Side-chain recognition between a minibinder and bacterioferritin

The target was bacterioferritin from Sporomusa: MKGNPQLIETLNSLLADELSAINQYIVHSEMCANWGYDKLHNRFEQRAISEMKHAEKLIARILFLEGTPIVSKLKEIHIGSDIPKQLEYDHAAEEGAIAAYNAAIKLAGDVNDFATREILEEILNDEDRHIDGIEELQDQISHMTLPIFLTTQVE

The starting binder had 66 residues: DERERIRAEFEEVYRELKRLAGGDPELNGIIDGYRRLFEHATTPPGQELVLASLRQLLERVEEAAQ

Folding the sequences together gives this model.
């Protein structure tokens, strides 16, 4: 099915965002593993896997709409040198994704592509869970301090 | 087939990265993280995504080794 050109362009922009998130989250995950914080490692790795699944859904939809997925265009990523900075950068990435998905959902509705809108709404629900999880960790650090928080993240 | 080609290319890049990483625990962890991500990809396009990321990592590591 031949899709709306502006919608396909938007889906490719979301795909570029997902690629950047995948790379940022996997690097943060492995940094935590190297520091011995296995709980953070597992949590951040699962988020990276979730973003990869989002990218797969976007690619499948772009192909159905007879567009060309752009998988080699990566946006800048931000690597935190410590865990509070990693959470800050990851929170910013999730905020940006939520804004971009909300805009894309509106566009999909405006061009009467409700199947695309449904796919984007499913992904947006995941992004809400991601940012909620990041904020939970930030709150825990604020309430108990970083050193105490980190004692809960080993193994 | 297409999946076999992508996996063969991934393994080639993976081997070269492991060779360049040597005993560096942080870089080895990152390389292995991308391998786990590759195994979670369920479609050839998803596998290409992870391969592209691993190739970008290889380029950065090769530049740092010069």
């Amino acid at each position: 099915m031949k899709g709306n050109p502006q919608l396909i362009e938007t889906l490719n922009s979301l795909l570029a965002d997902e690629l950047s998130a995948i790379n940022q989250y996997i690097v943060h995950s492995e940094m935590c593993a190297n520091w011995g914080y296995d709980k953070l490692h597992n949590r951040f790795e699962q988020r990276a896997i979730s973003e990869m699944k989002h990218a797969e859904k976007l690619i499948a939809r772009i192909l159905f709409l007879e567009g060309t997925p752009i998988v080699s265009k990566l946006k800048e990523i931000h690597i935190g040198s410590d865990i509070p900075k990693q959470l800050e950068y990851d929170h910013a990435a999730e905020e940006g994704a939520i804004a971009a998905y909300n805009a894309a959902i509106k566009l999909a509705g405006d061009v009467n592509d409700f199947a695309t809108r449904e796919i984007l709404e499913e992904i947006l629900n995941d992004e809400d869970r991601h940012i909620d999880g990041i904020e939970e960790l930030q709150d825990q650090i604020s309430h108990m301090t970083l050193p105490i928080f980190l004692t809960t993240q080993v193994e | 087939d297409e999946r076999e080609r992508i996996r063969a290319e991934f393994e080639e890049v993976y081997r070269e990265l492991k060779r360049l990483a040597g005993g560096d625990p942080e870089l080895n962890g990152i390389i292995d993280g991308y391998r786990r991500l590759f195994e979670h990809a369920t479609t050839p396009p998803g596998q290409e995504l992870v391969l592209a990321s691993l190739r970008q990592l290889l380029e950065r590591v090769e530049e740092a080794a010069q």

The site comprised a helical face of the target and an adjoining loop. The binder's second helix lay across target I26, V27, I49 and M52, its third helix met target L19, I59, V71 and L74, and both reached target N23. The binder loop between them faced target E56. All structures and changes in binding described here were computed from modelled interfaces, not measured. Each step was compared with the working design, the best so far, initially the starting binder.

The first step, L37->Y, replaced a second-helix leucine resting against target I49 and M52. The result was a large predicted loss, with no reliable placement of the binder. The space beside those side chains probably suited leucine better than a bulky ring with a polar tip.

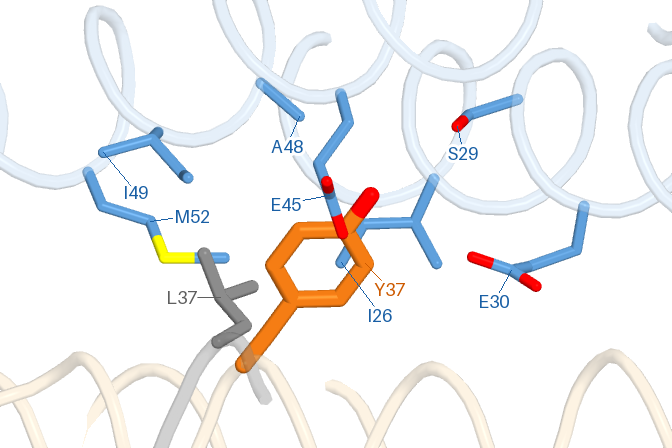
L37->Y near target I49 and M52, with the old side chain gray, the new one orange and target residues blue. Only one of the repeated predictions is pictured each time, with dashes for its possible hydrogen bonds; the text goes by what most predictions agree on, which may be fewer bonds.

T42->I altered a loop threonine that had a backbone hydrogen bond with target E56. It was predicted to diminish binding. Isoleucine only grazed the glutamate, suggesting that the side chain influenced how the loop presented its backbone.

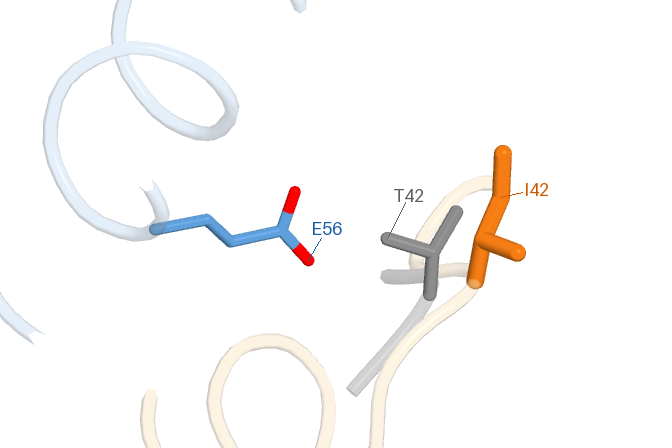
T42->I beside target E56.

T42->I + T43->S also changed the next threonine, which bonded to target E56 through both backbone and side chain. A predicted loss followed. Binder S43 kept a hydrogen bond, but the backbone bonds at both positions disappeared. The isoleucine, already unfavorable alone, could have accounted for the result.

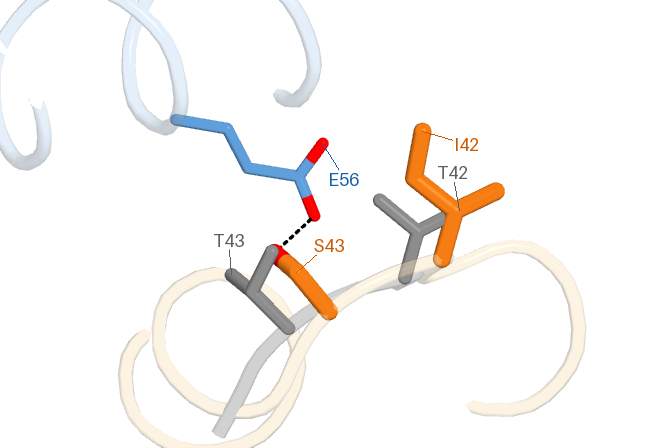
T42->I + T43->S beside target E56.

In the second helix, H40->Y exchanged the ring lying against target I49. Predicted binding diminished. Tyrosine still leaned on the same isoleucine, so the contacts did not explain the loss.

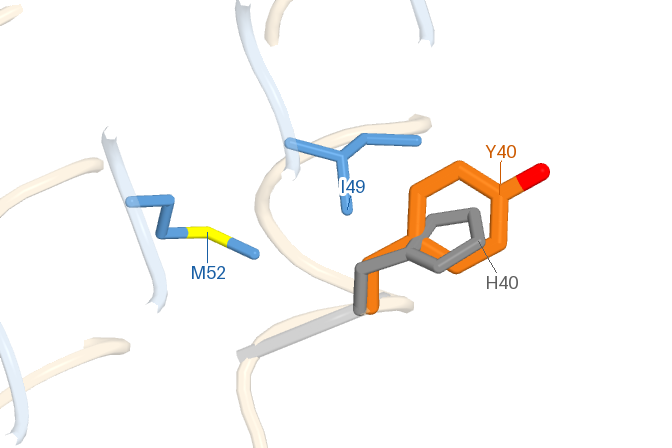
H40->Y with target I49 and M52.

E26->K + G33->M changed second-helix residues that made only glancing contact, the glutamate with target M31 and N34, the glycine with target I26 and E30. The pair gave a large predicted loss and no dependable complex. Methionine may have crowded the closely approaching helices, although the charge reversal could also have contributed.

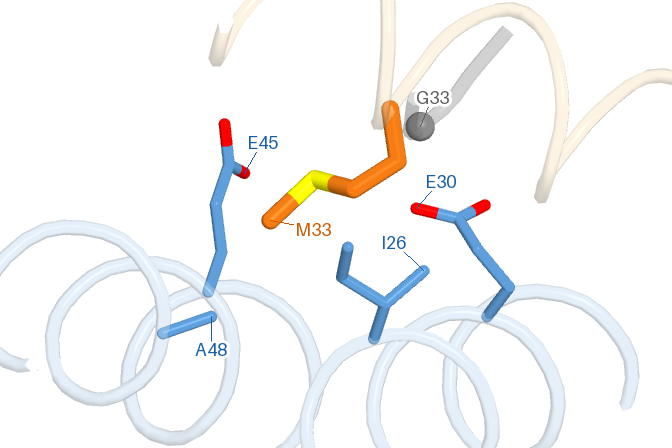
G33->M among target I26, E30, E45 and A48.

I30->M replaced a branched second-helix side chain touching target V27. This brought a predicted loss, although methionine preserved the contact. The cause was unclear, but a flexible chain may have cost more to hold in place.

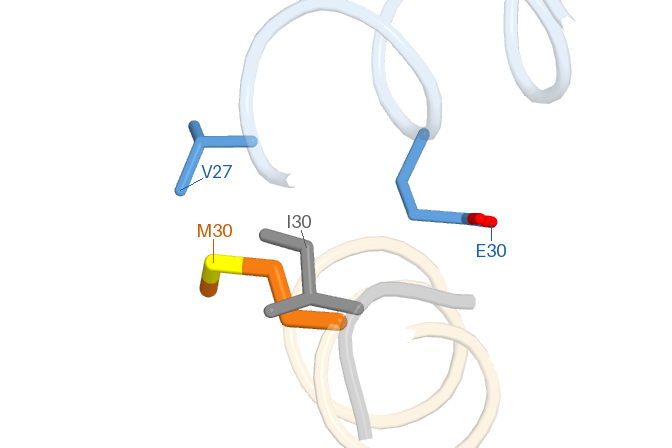
I30->M near target V27 and E30.

T43->H returned to the loop threonine whose backbone and hydroxyl engaged target E56. It was predicted to diminish binding sharply. Histidine scarcely reached the glutamate, and a new contact between binder L49 and target L15 did not compensate. The ring probably could not reproduce the compact bonding geometry of threonine.

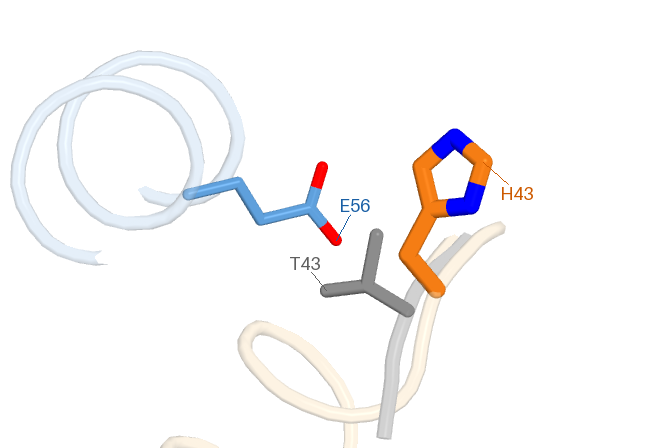
T43->H beside target E56.

E26->D + L37->G shortened the glutamate near target M31 and N34 and removed the side chain covering target I49 and M52. The predicted loss was large, and the binder's position became uncertain. Lost hydrophobic packing and glycine's tendency to loosen helices were plausible causes, though neither substitution was tested alone.

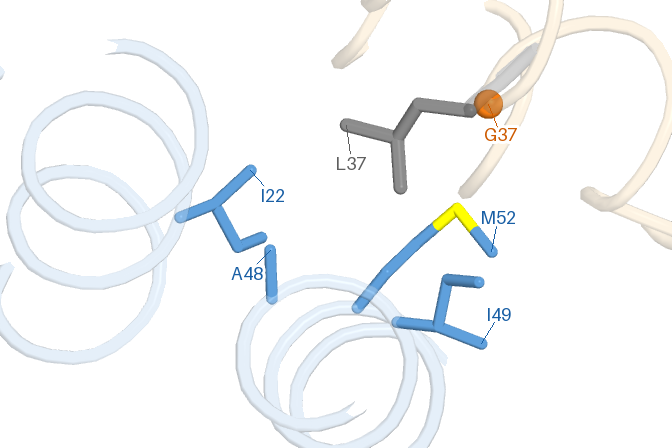
L37->G, overlaid on the earlier design's pose, with target I22, A48, I49 and M52.

Y34->R + L49->M involved both contacting helices. The tyrosine had hydrogen-bonded to target N23 and lain against it and I26, while the leucine touched target L19, I59 and V71. Together they produced a large predicted loss, leaving no trustworthy arrangement. Losing the tyrosine's combined packing and bonding may have been responsible, but its effect was not isolated.

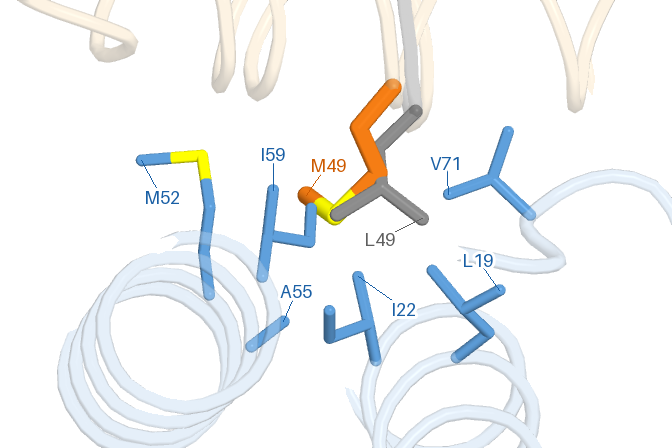
L49->M among target L19, I22, M52, A55, I59 and V71.

T42->H put a ring at the loop position whose backbone bonded to target E56. The model predicted a loss. That bond survived, so the contacts offered no clear reason, and preserving it was evidently not enough.

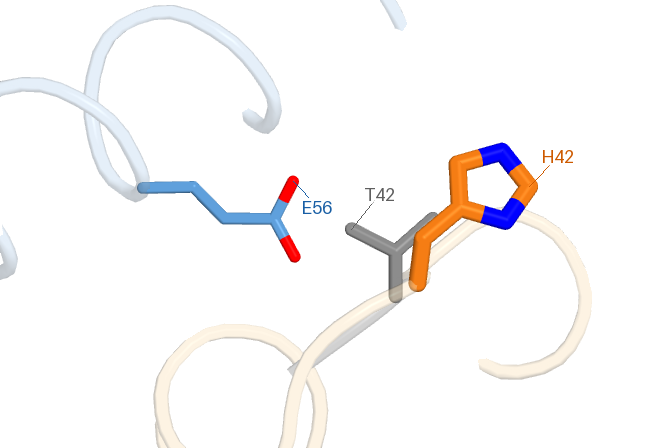
T42->H beside target E56.

T43->S, now alone, removed a methyl group from the threonine bonded to target E56. Predicted binding was essentially unchanged, and the substitution was not kept. Serine lost the backbone bond but retained the side-chain bond. Set against histidine, this suggested that a small hydroxyl-bearing residue was what mattered.

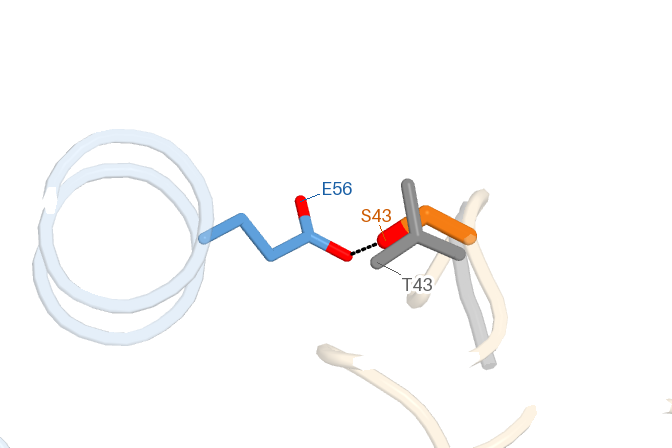
T43->S beside target E56.

T42->I + Q56->F combined the loop change facing target E56 with replacement of a third-helix glutamine resting on target L74. A large predicted loss resulted, without a credible binding orientation. Since isoleucine alone had cost less, phenylalanine probably added a penalty, perhaps through its rigid bulk.

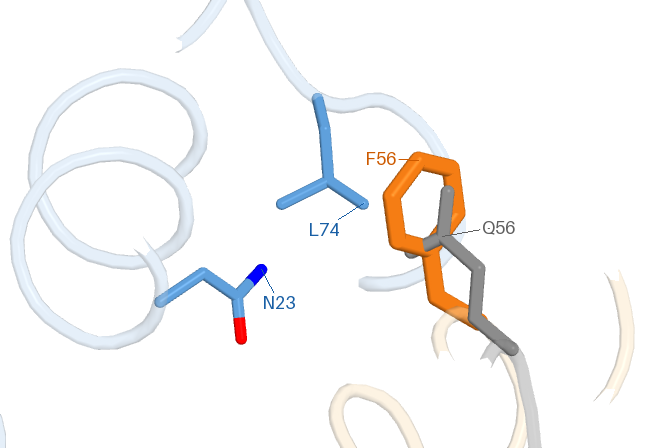
Q56->F near target N23 and L74.

R36->A truncated the second-helix arginine that formed salt bridges with target E30 and E45. It was predicted to diminish binding greatly, and the binder could no longer be placed with confidence. Charge pairing with this acidic patch likely helped anchor the helix.

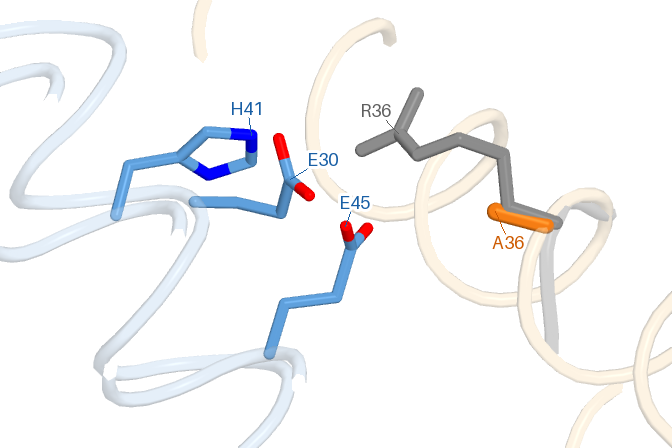
R36->A with target E30, H41 and E45.

S53->Q lengthened a third-helix residue hydrogen-bonded to target N23. It gave a large predicted gain and entered the working design. Glutamine kept that bond and added another to the backbone of target V71. Its longer reach and its amide, both donor and acceptor, apparently let it bridge the target's helix and loop.

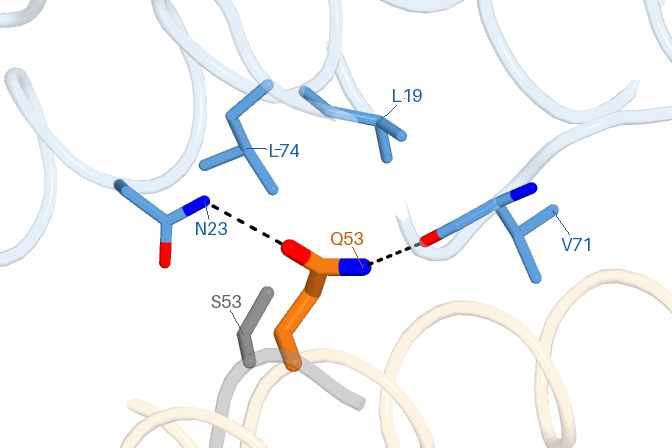
S53->Q among target L19, N23, V71 and L74.

A41->L + Q53->F enlarged a loop alanine touching target M52 and replaced the glutamine linking target N23 and V71. Predicted binding diminished steeply, and no convincing complex emerged. Phenylalanine could not supply the amide's hydrogen bonds, and leucine may have crowded the loop, but their shares were unresolved.

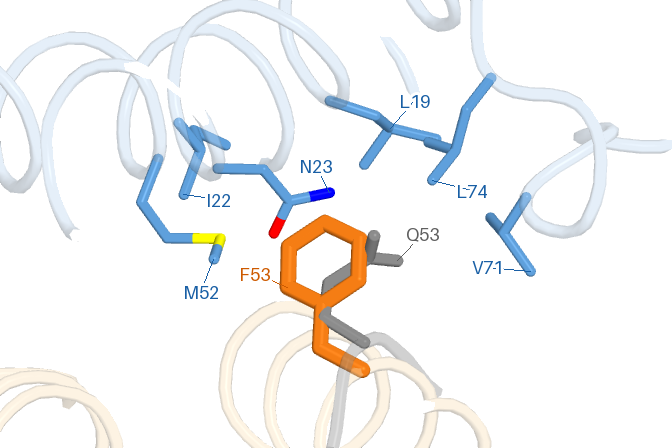
Q53->F with nearby target residues including N23, V71 and L74.

L49->M + A52->T altered the third helix, where the leucine now touched target L19, A55 and I59 and the alanine just brushed target V71. The pair was predicted to boost binding, and both were carried forward. Methionine retained the leucine's partners and added target M52 and V71, threonine settled against target V71 and S72, and binder P45 gained contact with target L63. Fuller packing probably explained the gain, though neither substitution could be credited alone. Methionine's acceptance here also pointed toward Y34->R as the cause of the earlier paired loss.

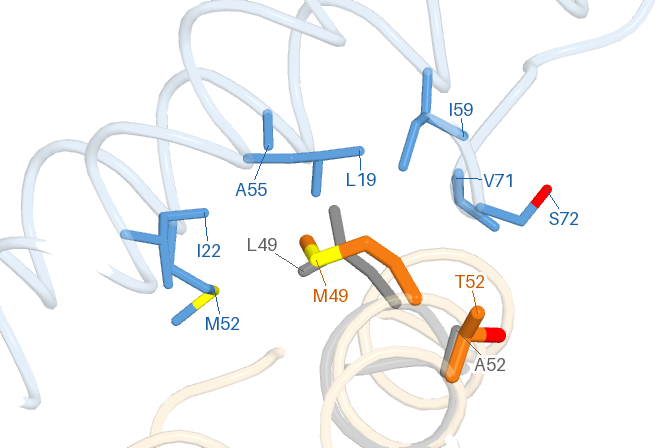
L49->M + A52->T with target L19, I22, M52, A55, I59, V71 and S72.

G29->F + A41->M enlarged a second-helix glycine that skimmed target E30 and the loop alanine against target M52. The outcome was a large predicted loss, with no well-defined binding mode. Either bulky side chain might have held the surfaces apart.

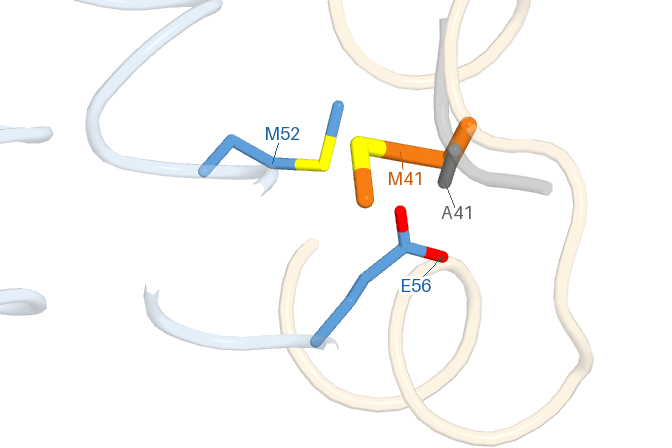
A41->M, overlaid on the earlier design's pose, with target M52 and E56.

A41->M + L58->K paired the same change beside target M52 with replacement of a third-helix leucine lacking persistent target contact. This was predicted to diminish binding severely. Methionine touched target M52 and E56, while lysine found no lasting partner. Elsewhere, binder Y34 lost its packing against target N23, and binder H40 lost a backbone hydrogen bond with target K53. Extra bulk may have shifted the binder, consistent with every enlargement of A41, although none was tried alone and lysine could have disturbed the binder's own fold.

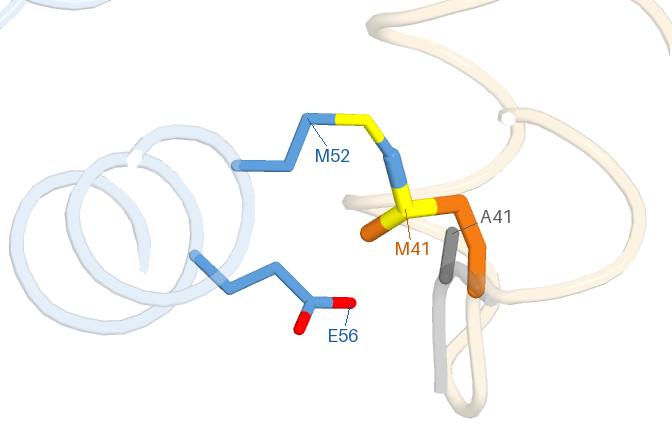
A41->M beside target M52 and E56.

The best design carried L49->M + A52->T + S53->Q, a large predicted gain over the start, with a confidently modelled interface: DERERIRAEFEEVYRELKRLAGGDPELNGIIDGYRRLFEHATTPPGQEMVLTQLRQLLERVEEAAQ

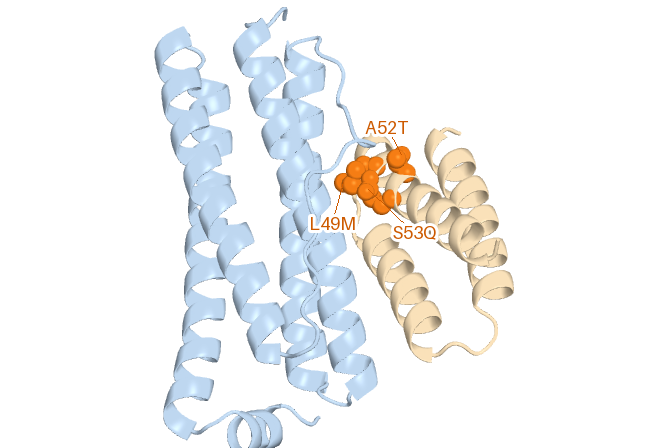
The final complex, with the target pale blue, the binder pale orange and the substituted side chains M49, T52 and Q53 as orange spheres.

Overall, the predictions favored a binder with well-placed polar anchors around closely fitted hydrophobic packing. The anchors were R36 against target E30 and E45, Y34 against target N23, Q53 spanning target N23 and the V71 backbone, and a loop facing target E56 with threonine at 42 and threonine or serine at 43. For packing, they favored I30 on target V27, L37 and H40 around target I49, and M49 together with T52 across the patch from target L19 to V71 and S72. They disfavored removing the arginine, replacing L37 with tyrosine or glycine, and exchanging the loop threonines for larger residues. Less certainly, because the evidence came from pairs, they also disfavored bulk at binder positions 29, 33 and 41 and aromatic rings at 53 and 56.